The starting design was a 76-residue helical minibinder against a CBM21 domain-containing protein from Betaproteobacteria.

Target sequence: MKKIILILAAIALAAQAYAADEIKLLRSRSTVSSKYGVSSQTIHFEALVKNLNYAKQVYAHLKRPDGSWVDAPLAYSRAADTGREVWEGSYTDPNPTNTGPSFQTFDLEFALRYVVNGVEYWDNNSGLNYKQGRDTGHLLIGTNVLASIYDLNSPAWIYNGHYYGAVTLKNLSPSKQVKVVYSTDGWKTSGTAWATFSNTYWSGGYSAAPNPNAYGAEEWNFQLDLSTTATKVEFAIGYIVNGTTYWDNNFGRNYTQALKQN

Starting binder sequence: SLEEVKNEVIEESMEIIIELFPDLTKAEQARFYQRLHREAEEFMEDNPGPSEEQLTAAILEELELIIQDIRAAQAR

The predicted pose of the binder on its target:
Amino acid sequence: MKKIILILAAIALAAQAYAADEIKLLRSRSTVSSKYGVSSQTIHFEALVKNLNYAKQVYAHLKRPDGSWVDAPLAYSRAADTGREVWEGSYTDPNPTNTGPSFQTFDLEFALRYVVNGVEYWDNNSGLNYKQGRDTGHLLIGTNVLASIYDLNSPAWIYNGHYYGAVTLKNLSPSKQVKVVYSTDGWKTSGTAWATFSNTYWSGGYSAAPNPNAYGAEEWNFQLDLSTTATKVEFAIGYIVNGTTYWDNNFGRNYTQALKQN
Amino acid sequence: SLEEVKNEVIEESMEIIIELFPDLTKAEQARFYQRLHREAEEFMEDNPGPSEEQLTAAILEELELIIQDIRAAQAR
């Protein structure tokens, strides 16, 4: 068990890049689905936050369609590297024009706001704010590779005897490889799967947004071969590009996904 | 039972998706399968004790959104 964690220890050095700012955007999502003249927009934010005190407030500070600004609260999600946490949350605009024939989705402009110990910290993209089109998939900022799994606390259904997952990455080169190192037995044995690119769909939304998108993000898919008795899988993702491997190993803990089979 | 109806409607929905879009990869199929399950479970959380008809309608509404999303992506 602990020996496998040591094999991934070199990835902890890459995580040090997150310790520089009190708050930093990790990833944001904006996708649109439309049916019978009714549009819905999915908006989700993930932030890296220095744990300066237990009592803290974290927001996406975003511009509403009417031009006013609102704070969308984020909540604690999980521990990150030493001294940092992942906070995340969704936003639904209560604008009544999202009903009936005058449907409205909107392009995002936002910053992140962090209040702790009576002090306010911002990630406002060097004063420019973040700007993201309404149906674009992901904007990936705080890392080069990040698993596209939104709810690790819920079991994933096995489809055709496999676990299928996804990865968001920065398009750093047209020539790249993405591998997933995984185990179903607490790392007594391990397997390797190679992710593949799909150019039509973003995970979690299945939107029509282009892949790769205008922000240089793209999504890759992977399939893990599992035993018929596996009840969980643990994994880490290696993004191999330009002679370097960037790891997403969930800040040294790996990902653990409970499995459900029907 | 309600669980059996859920599973049957989702399997039928997957048959429709595969028939309409035979070029989907297995990974894409799995994404839609998981989306159908997630939506059915969210519906049951939001509407405790639903009738079989209510749950079926919720799943079929999501199926229609999935079909729309695929067609929009292919027209691009």
């Amino acid at each position: 068990m602990k020996k496998i964690i040591l094999i991934l220890a070199a990835i902890a050095l890459a995580a040090q890049a997150y310790a520089a700012d009190e708050i930093k955007l990790l990833r944001s999502r904006s996708t649109v689905s439309s049916k019978y003249g009714v549009s819905s927009q999915t908006i989700h934010f993930e932030a890296l936050v220095k744990n300066l005190n237990y009592a803290k407030q974290v927001y996406a500070h975003l511009k509403r369609p009417d031009g006013s600004w609102v704070d969308a609260p984020l909540a604690y999600s999980r521990a990150a590297d030493t001294g940092r946490e992942v906070w995340e949350g969704s936003y639904t605009d209560p604008n009544p024009t999202n009903t009936g024939p005058s449907f409205q989705t909107f392009d995002l402009e936002f910053a992140l706001r962090y209040v702790v110990n009576g002090v306010e910290y911002w990630d406002n993209n060097s004063g420019l704010n973040y700007k993201q089109g309404r149906d674009t998939g992901h904007l990936l900022i705080g890392t080069n590779v990040l698993a596209s799994i939104y709810d690790l606390n819920s079991p994933a259904w096995i489809y055709n005897g496999h676990y299928y997952g996804a990865v968001t990455l920065k398009n750093l080169s047209p020539s790249k490889q993405v591998k997933v190192v995984y185990s179903t037995d607490g790392w007594k044995t391990s397997g390797t799967a190679w992710a593949t690119f799909s150019n039509t769909y973003w995970s979690g939304g299945y939107s029509a947004a282009p892949n790769p998108n205008a922000y240089g993000a793209e999504e890759w898919n992977f399939q893990l071969d599992l035993s018929t008795t596996a009840t969980k899988v643990e994994f880490a993702i290696g993004y191999i590009v330009n002679g370097t491997t960037y790891w997403d190993n969930n800040f040294g803990r790996n990902y653990t996904q409970a499995l459900k089979q029907n | 039972s309600l669980e059996e109806v859920k599973n049957e409607v989702i399997e039928e929905s997957m048959e429709i998706i595969i028939e309409l879009f035979p070029d989907l990869t297995k990974a894409e199929q799995a994404r839609f399968y998981q989306r159908l399950h997630r939506e059915a479970e969210e519906f049951m959380e939001d509407n405790p004790g639903p009738s079989e008809e209510q749950l079926t309608a919720a799943i079929l509404e999501e199926l229609e959104l999935i079909i729309q999303d695929i067609r929009a992506a292919q027209a691009r």

Binder helix 2 supplied most of the interface, lying along target W157, Y159, Y164 and Y206. Helix 1 added M14 against target Y159, while helix 3 reached target S33, K35 and Y36. Binding was never measured; every structure and outcome here came from computational prediction. Each mutant was built on the best design so far, the incumbent, and compared with it. All substitutions were in the binder.

## Mutant 1: positions 37 and 76

H to D at position 37, together with R to K at position 76, probably impaired binding. Binder H37 had rested against target W157, while the terminal R76 only grazed target A208. The mutant could not be placed reliably, so its contacts were unknown. Aspartate seems a poor partner for a tryptophan ring, but neither substitution was tested alone.

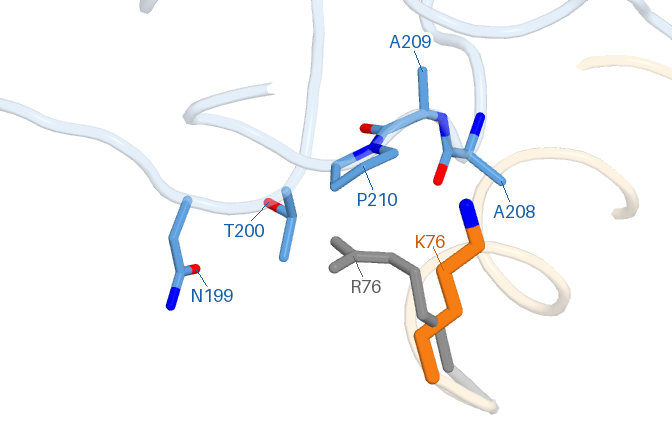
R76K near target T200 and A208, with the mutant laid onto the earlier pose, the old side chain in gray, the new in orange and target residues in blue. Throughout, dashed lines are the polar contacts of just the one model drawn; the description keeps to bonds found in a majority of the models.

## Mutant 2: position 32

The calculations indicated that F to Y at position 32 disfavored complex formation. The phenylalanine on helix 2 had leaned against target Y206, and with tyrosine no dependable binding geometry emerged. The site may have lacked room or a partner for the added hydroxyl.

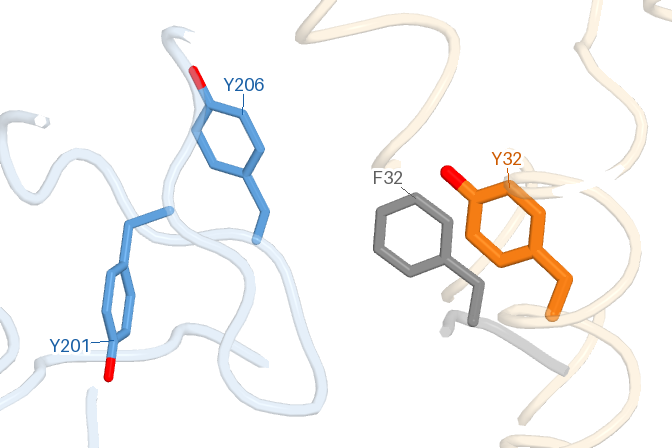
F32Y beside target Y201 and Y206.

## Mutant 3: position 33

The predicted verdict on Y to I at position 33 was detrimental. Binder Y33 had touched both W157 and Y159 on the target, and the mutant's placement was uncertain. A short, branched side chain plausibly could not span those rings as tyrosine had.

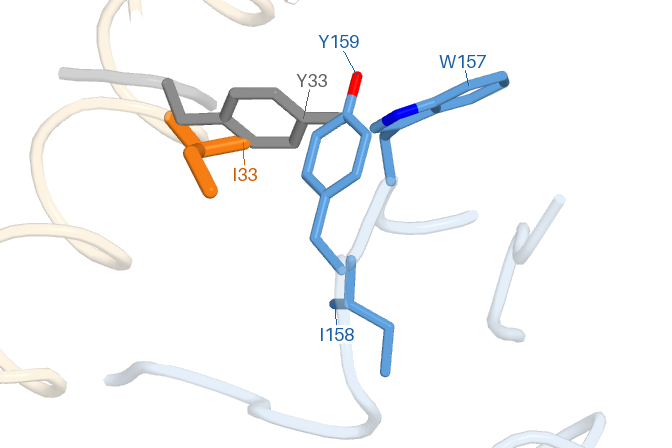
Y33I beside target W157, I158 and Y159.

## Mutant 4: position 29

Predicted binding improved greatly after Q to E at position 29, and this mutant became the incumbent. Both side chains lay against target Y159 and hydrogen-bonded to it, so the local contacts did not explain the gain, although a carboxylate may accept the tyrosine's hydrogen bond more strongly.

Elsewhere, binder R31 gained a hydrogen bond to the backbone of target Y164, F32 met target G205, and R38 bonded to target Y206. Binder D69 lost its contact with Y206.

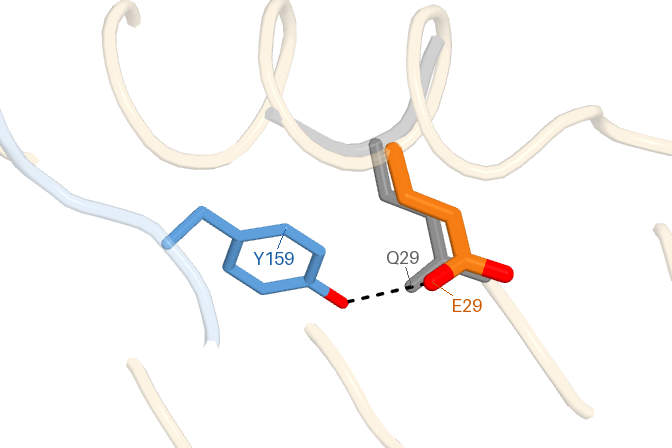
Q29E beside target Y159.

## Mutant 5: position 14

Relative to the incumbent, M to Q at position 14 gave a roughly equivalent binder in the model and was not kept. Glutamine preserved methionine's contact with target Y159 and added a hydrogen bond to it, while binder Y33 lost its bond to target N262. This helix 1 site apparently tolerated either a polar or a nonpolar side chain of similar length.

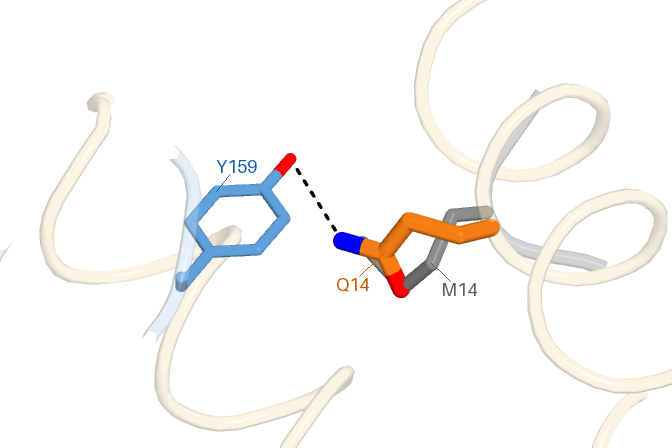
M14Q beside target Y159.

## Mutant 6: position 39

E to M at position 39 probably impaired binding severely. In the incumbent, this helix 2 glutamate had touched target Y206 and hydrogen-bonded to it. Methionine, a poor hydrogen-bond acceptor, found no lasting partner. Binder R31 also traded its bonds to the backbone of target Y164 and G165 for a salt bridge with target E219, suggesting that the disturbance spread along the helix.

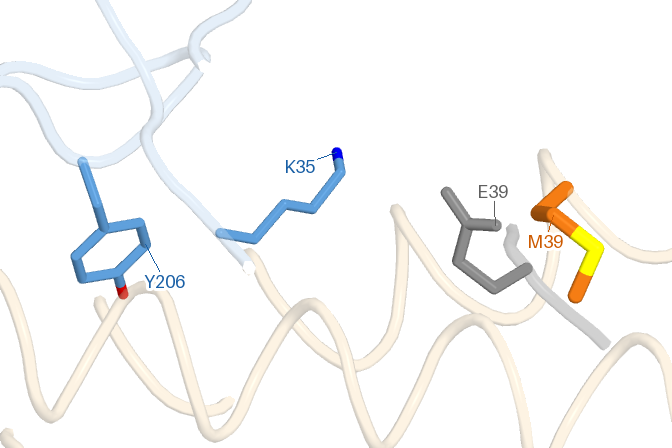
E39M near target K35 and Y206.

## Mutant 7: positions 7 and 30

The calculations indicated that N to T at position 7 with A to E at position 30 strongly disfavored the complex. N7 on helix 1 had touched target N262, and A30 on helix 2 had nestled against target Y159 and Y164. The mutant had no trustworthy placement. A larger, charged residue may have crowded those tyrosines, though the threonine could also have contributed.

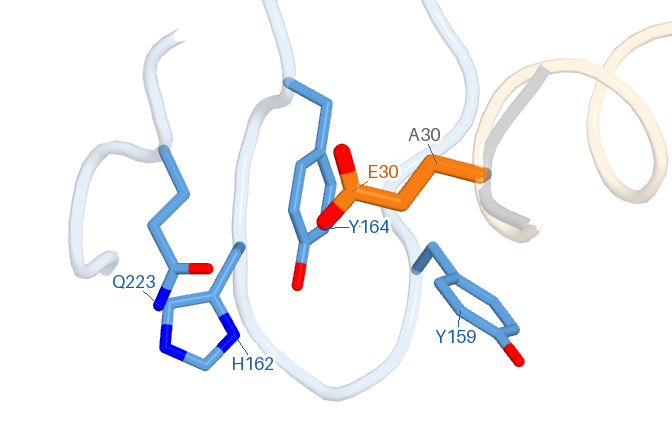
A30E among target Y159, H162, Y164 and Q223, with the mutant laid onto the earlier pose.

## Mutant 8: positions 32 and 35

F to N at position 32 plus R to F at position 35 was predicted to be highly detrimental. Binder F32 had covered target W202 and G205, whereas asparagine hydrogen-bonded to target Y206. Binder R35 had bonded to the G205 backbone and lain along Y206, whereas phenylalanine turned to target Y150. The new contacts apparently did not repay the lost ones, but the blame could not be divided.

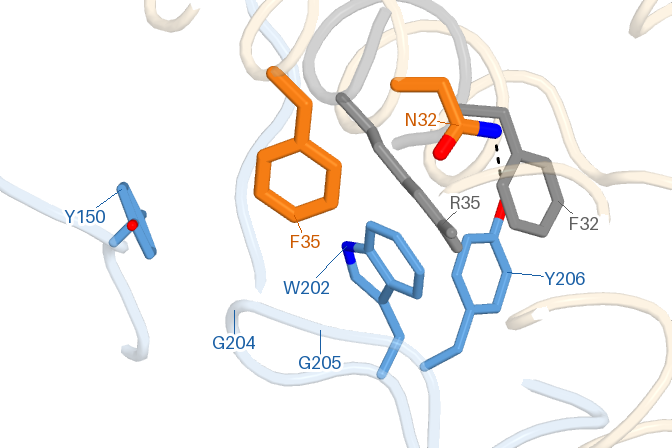
R35F and F32N near target Y150, W202, G205 and Y206.

## Mutant 9: position 69

Modelled binding deteriorated sharply after D to S at position 69. The helix 3 aspartate had sat against target W202, while serine touched target Y206 instead. Binder E28 also lost W202, and R31 lost its backbone bonds to target Y164 and G165. Aspartate's greater reach or its charge may have helped seat the binder around the tryptophan.

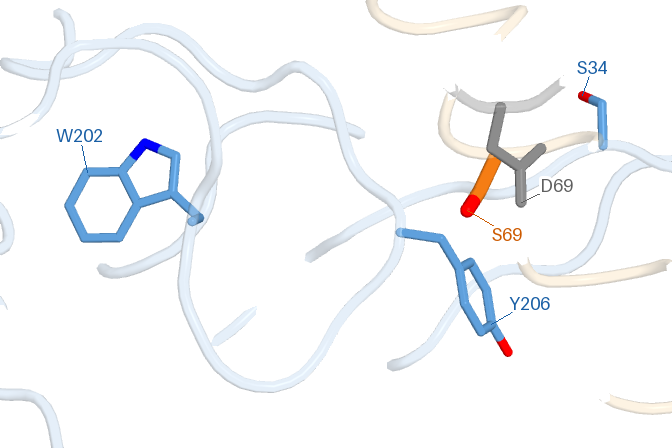
D69S near target S34, W202 and Y206.

## Mutant 10: position 62

Compared with the incumbent, E to M at position 62 made a poorer binder in the prediction. This helix 3 glutamate had only brushed target K35 and Y206, and methionine held no persistent contact. Binder R31 lost its bond to the target Y164 backbone. Losing a negative charge near the lysine may have mattered, but such faint contacts explained little.

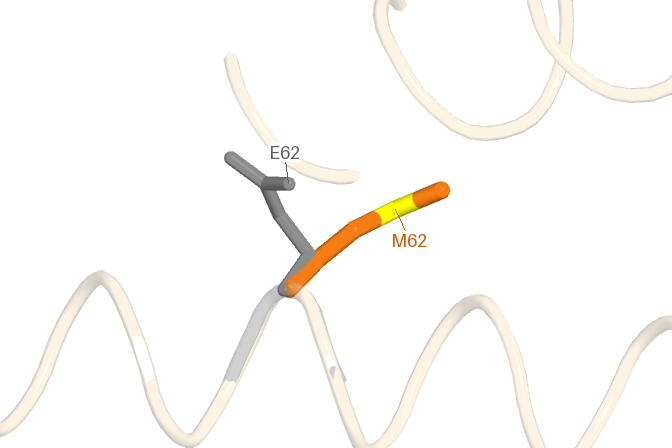
E62M, with the old binder laid onto the new pose and no target residue close enough to draw.

## Mutant 11: position 35

R to M at position 35 probably weakened binding. Methionine kept neither the arginine's hydrogen bond to the target G205 backbone nor its contact with Y206, and binder F32 also came off G205. Tested alone, this substitution suggested that a long side chain was insufficient without a hydrogen-bond donor at its tip.

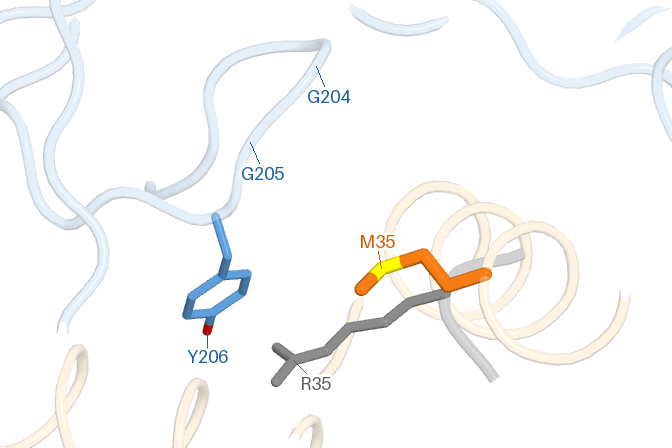
R35M beside target G204, G205 and Y206.

## Mutant 12: positions 32 and 33

By calculation, F to A at position 32 with Y to H at position 33 heavily disfavored complex formation. Alanine gave up target W202 and G205 and merely skimmed Y206. Histidine retained the tyrosine's contact with target Y159 and its hydrogen bond to N262, but no longer reached W157. Both substitutions shrank the surface offered to a tryptophan, so either could have been costly.

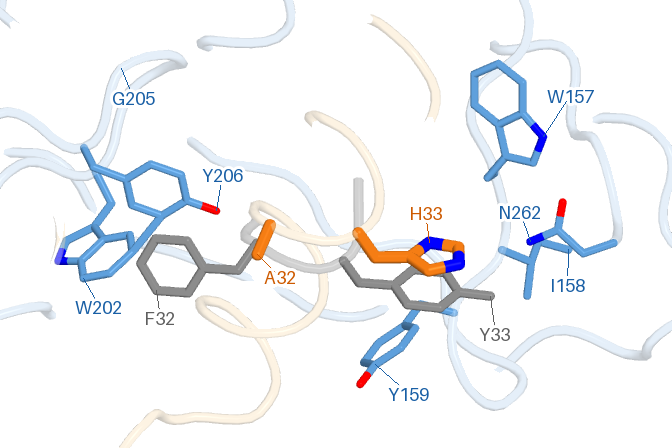
Y33H and F32A near target W157, Y159, W202, G205 and Y206.

## Mutant 13: positions 41 and 68

The predicted verdict on E to V at position 41 with Q to E at position 68 was beneficial, and both joined E29 in the new incumbent. Valine stayed against target W157 but gave up the glutamate's salt bridge to target K260. On helix 3, E68 met target Y36, where glutamine had made no stable contact.

Binder R31 also gained contact with target W202, H37 a hydrogen bond to target N262, and R38 contact with target Y150. A nonpolar neighbor may have suited W157, but neither substitution could be credited alone.

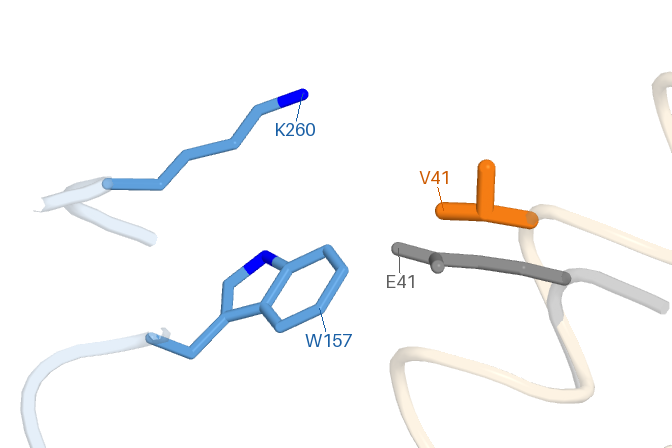
E41V near target W157 and K260.

## Mutant 14: positions 27 and 30

Expected binding fell steeply after A to V at position 27 and A to K at position 30. Binder A27 had touched target N221, whereas valine met target Y164 and G165. Lysine kept the Y164 contact of A30 but lost target Y159. The binder shifted, pulling R31 and F32 off target W202. As with mutant 7, crowding was a reasonable inference, though position 30 was never changed alone.

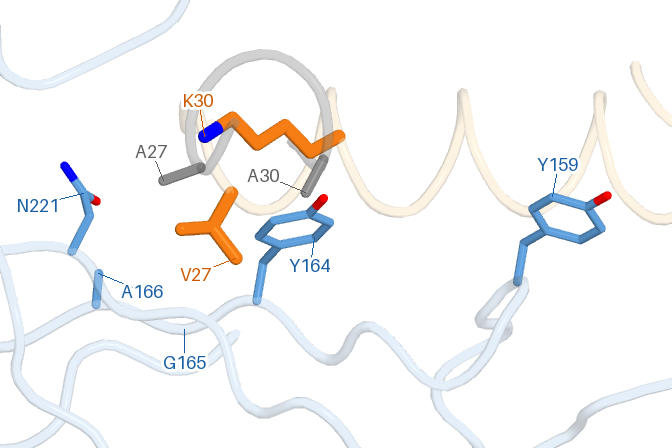
A30K and A27V near target Y159, Y164, G165 and N221.

## Mutant 15: position 35

Against the incumbent, R to A at position 35 gave a much poorer predicted binder. Alanine removed a like-charge approach to target K35, but also the bond to the target G205 backbone and the contact with Y206. Nearby, binder R38 and E39 lost their hydrogen bonds to Y206. Together with the methionine result, this suggested that arginine's contacts outweighed any repulsion.

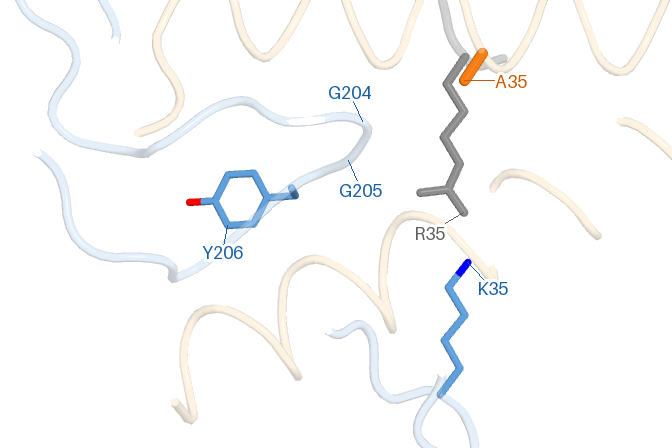
R35A near target K35, G205 and Y206.

## Mutant 16: position 72

A to I at position 72 probably did serious harm to binding. Both residues made only glancing contact with target S34, which left the size of the effect unexplained. Binder E68 lost target Y36, R76 its bond to the target V32 backbone, and H37 its bond to target N262. The extra bulk perhaps disturbed the seating of helix 3.

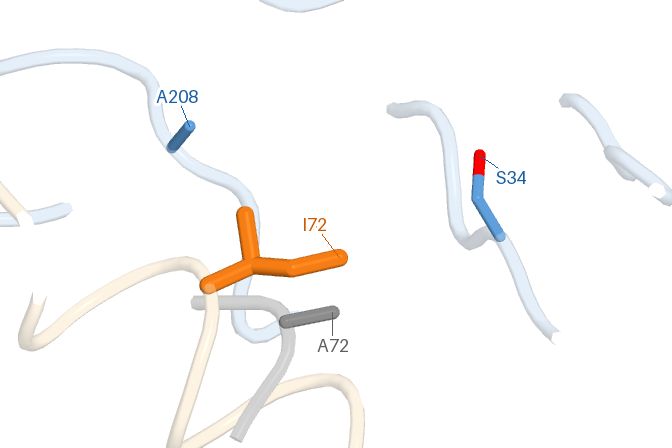
A72I near target S34 and A208.

## Mutant 17: position 28

The calculations indicated that E to L at position 28 strongly disfavored the complex. The helix 2 glutamate had lain against target W202, but leucine went to target G204. The binder moved, R31 and F32 lost W202, and R31 lost its bond to target N221. Greater hydrophobicity was evidently not enough beside this tryptophan.

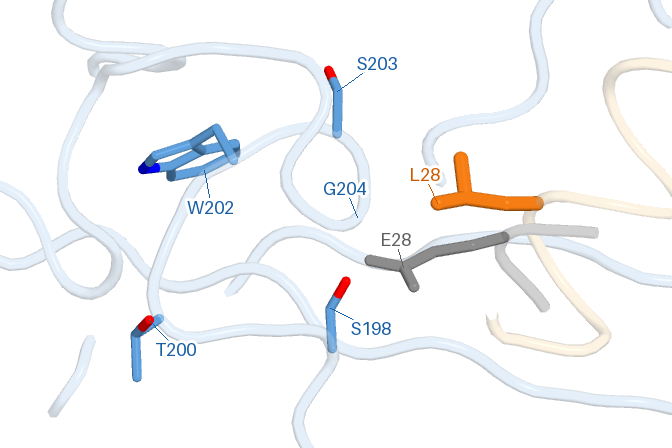
E28L near target T200, W202 and G204.

## Mutant 18: position 31

R to K at position 31 earned a beneficial verdict in the prediction and was kept. Arginine had rested on target W202 while hydrogen-bonding to target N221. Lysine stayed on W202 and bonded to that residue's backbone instead. Its smaller charged tip may have fitted better here while preserving the long aliphatic stem.

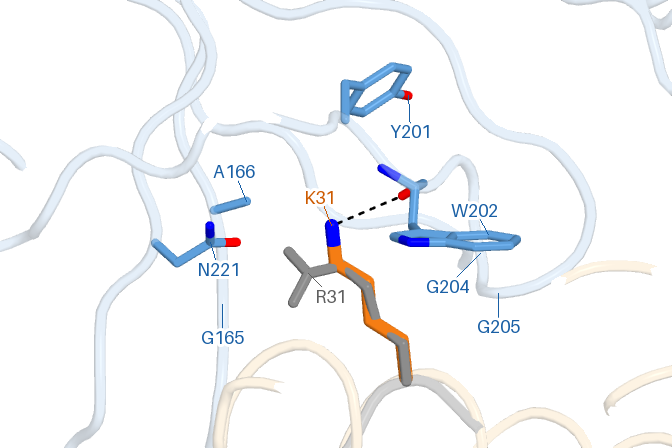
R31K near target W202, G205 and N221.

## What the predictions favored

The best design was mutant 18, carrying Q to E at position 29, R to K at 31, E to V at 41 and Q to E at 68. It was predicted to bind far better than the start, with a confidently modelled interface.

Final binder sequence: SLEEVKNEVIEESMEIIIELFPDLTKAEEAKFYQRLHREAVEFMEDNPGPSEEQLTAAILEELELIIEDIRAAQAR

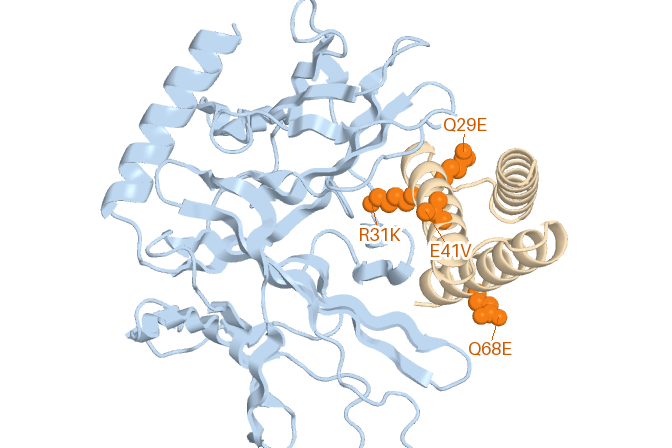
The final complex, with the target in pale blue, the binder in pale orange and side chains that differ from the start as orange spheres.

The predictions favored helix 2 as the core of the interface, matched to the target's aromatic residues. Around target W157, Y159 and Y164, that meant glutamate at binder position 29, tyrosine at 33 and, on evidence from paired substitutions only, alanine at 27 and 30 and histidine at 37. Target W202 was best served by binder E28, K31, F32 and D69. Target G205 and Y206 called for hydrogen-bonding side chains, particularly binder R35 and E39. V41 and E68 were favored as a pair, and position 14 accepted methionine or glutamine.

The models argued against replacing polar residues with hydrophobic ones at binder positions 28, 35, 39 and 62, shortening D69, or enlarging the alanines at 27, 30 and 72. They also disfavored every replacement tried for F32 and Y33, even the addition of a single hydroxyl to the phenylalanine.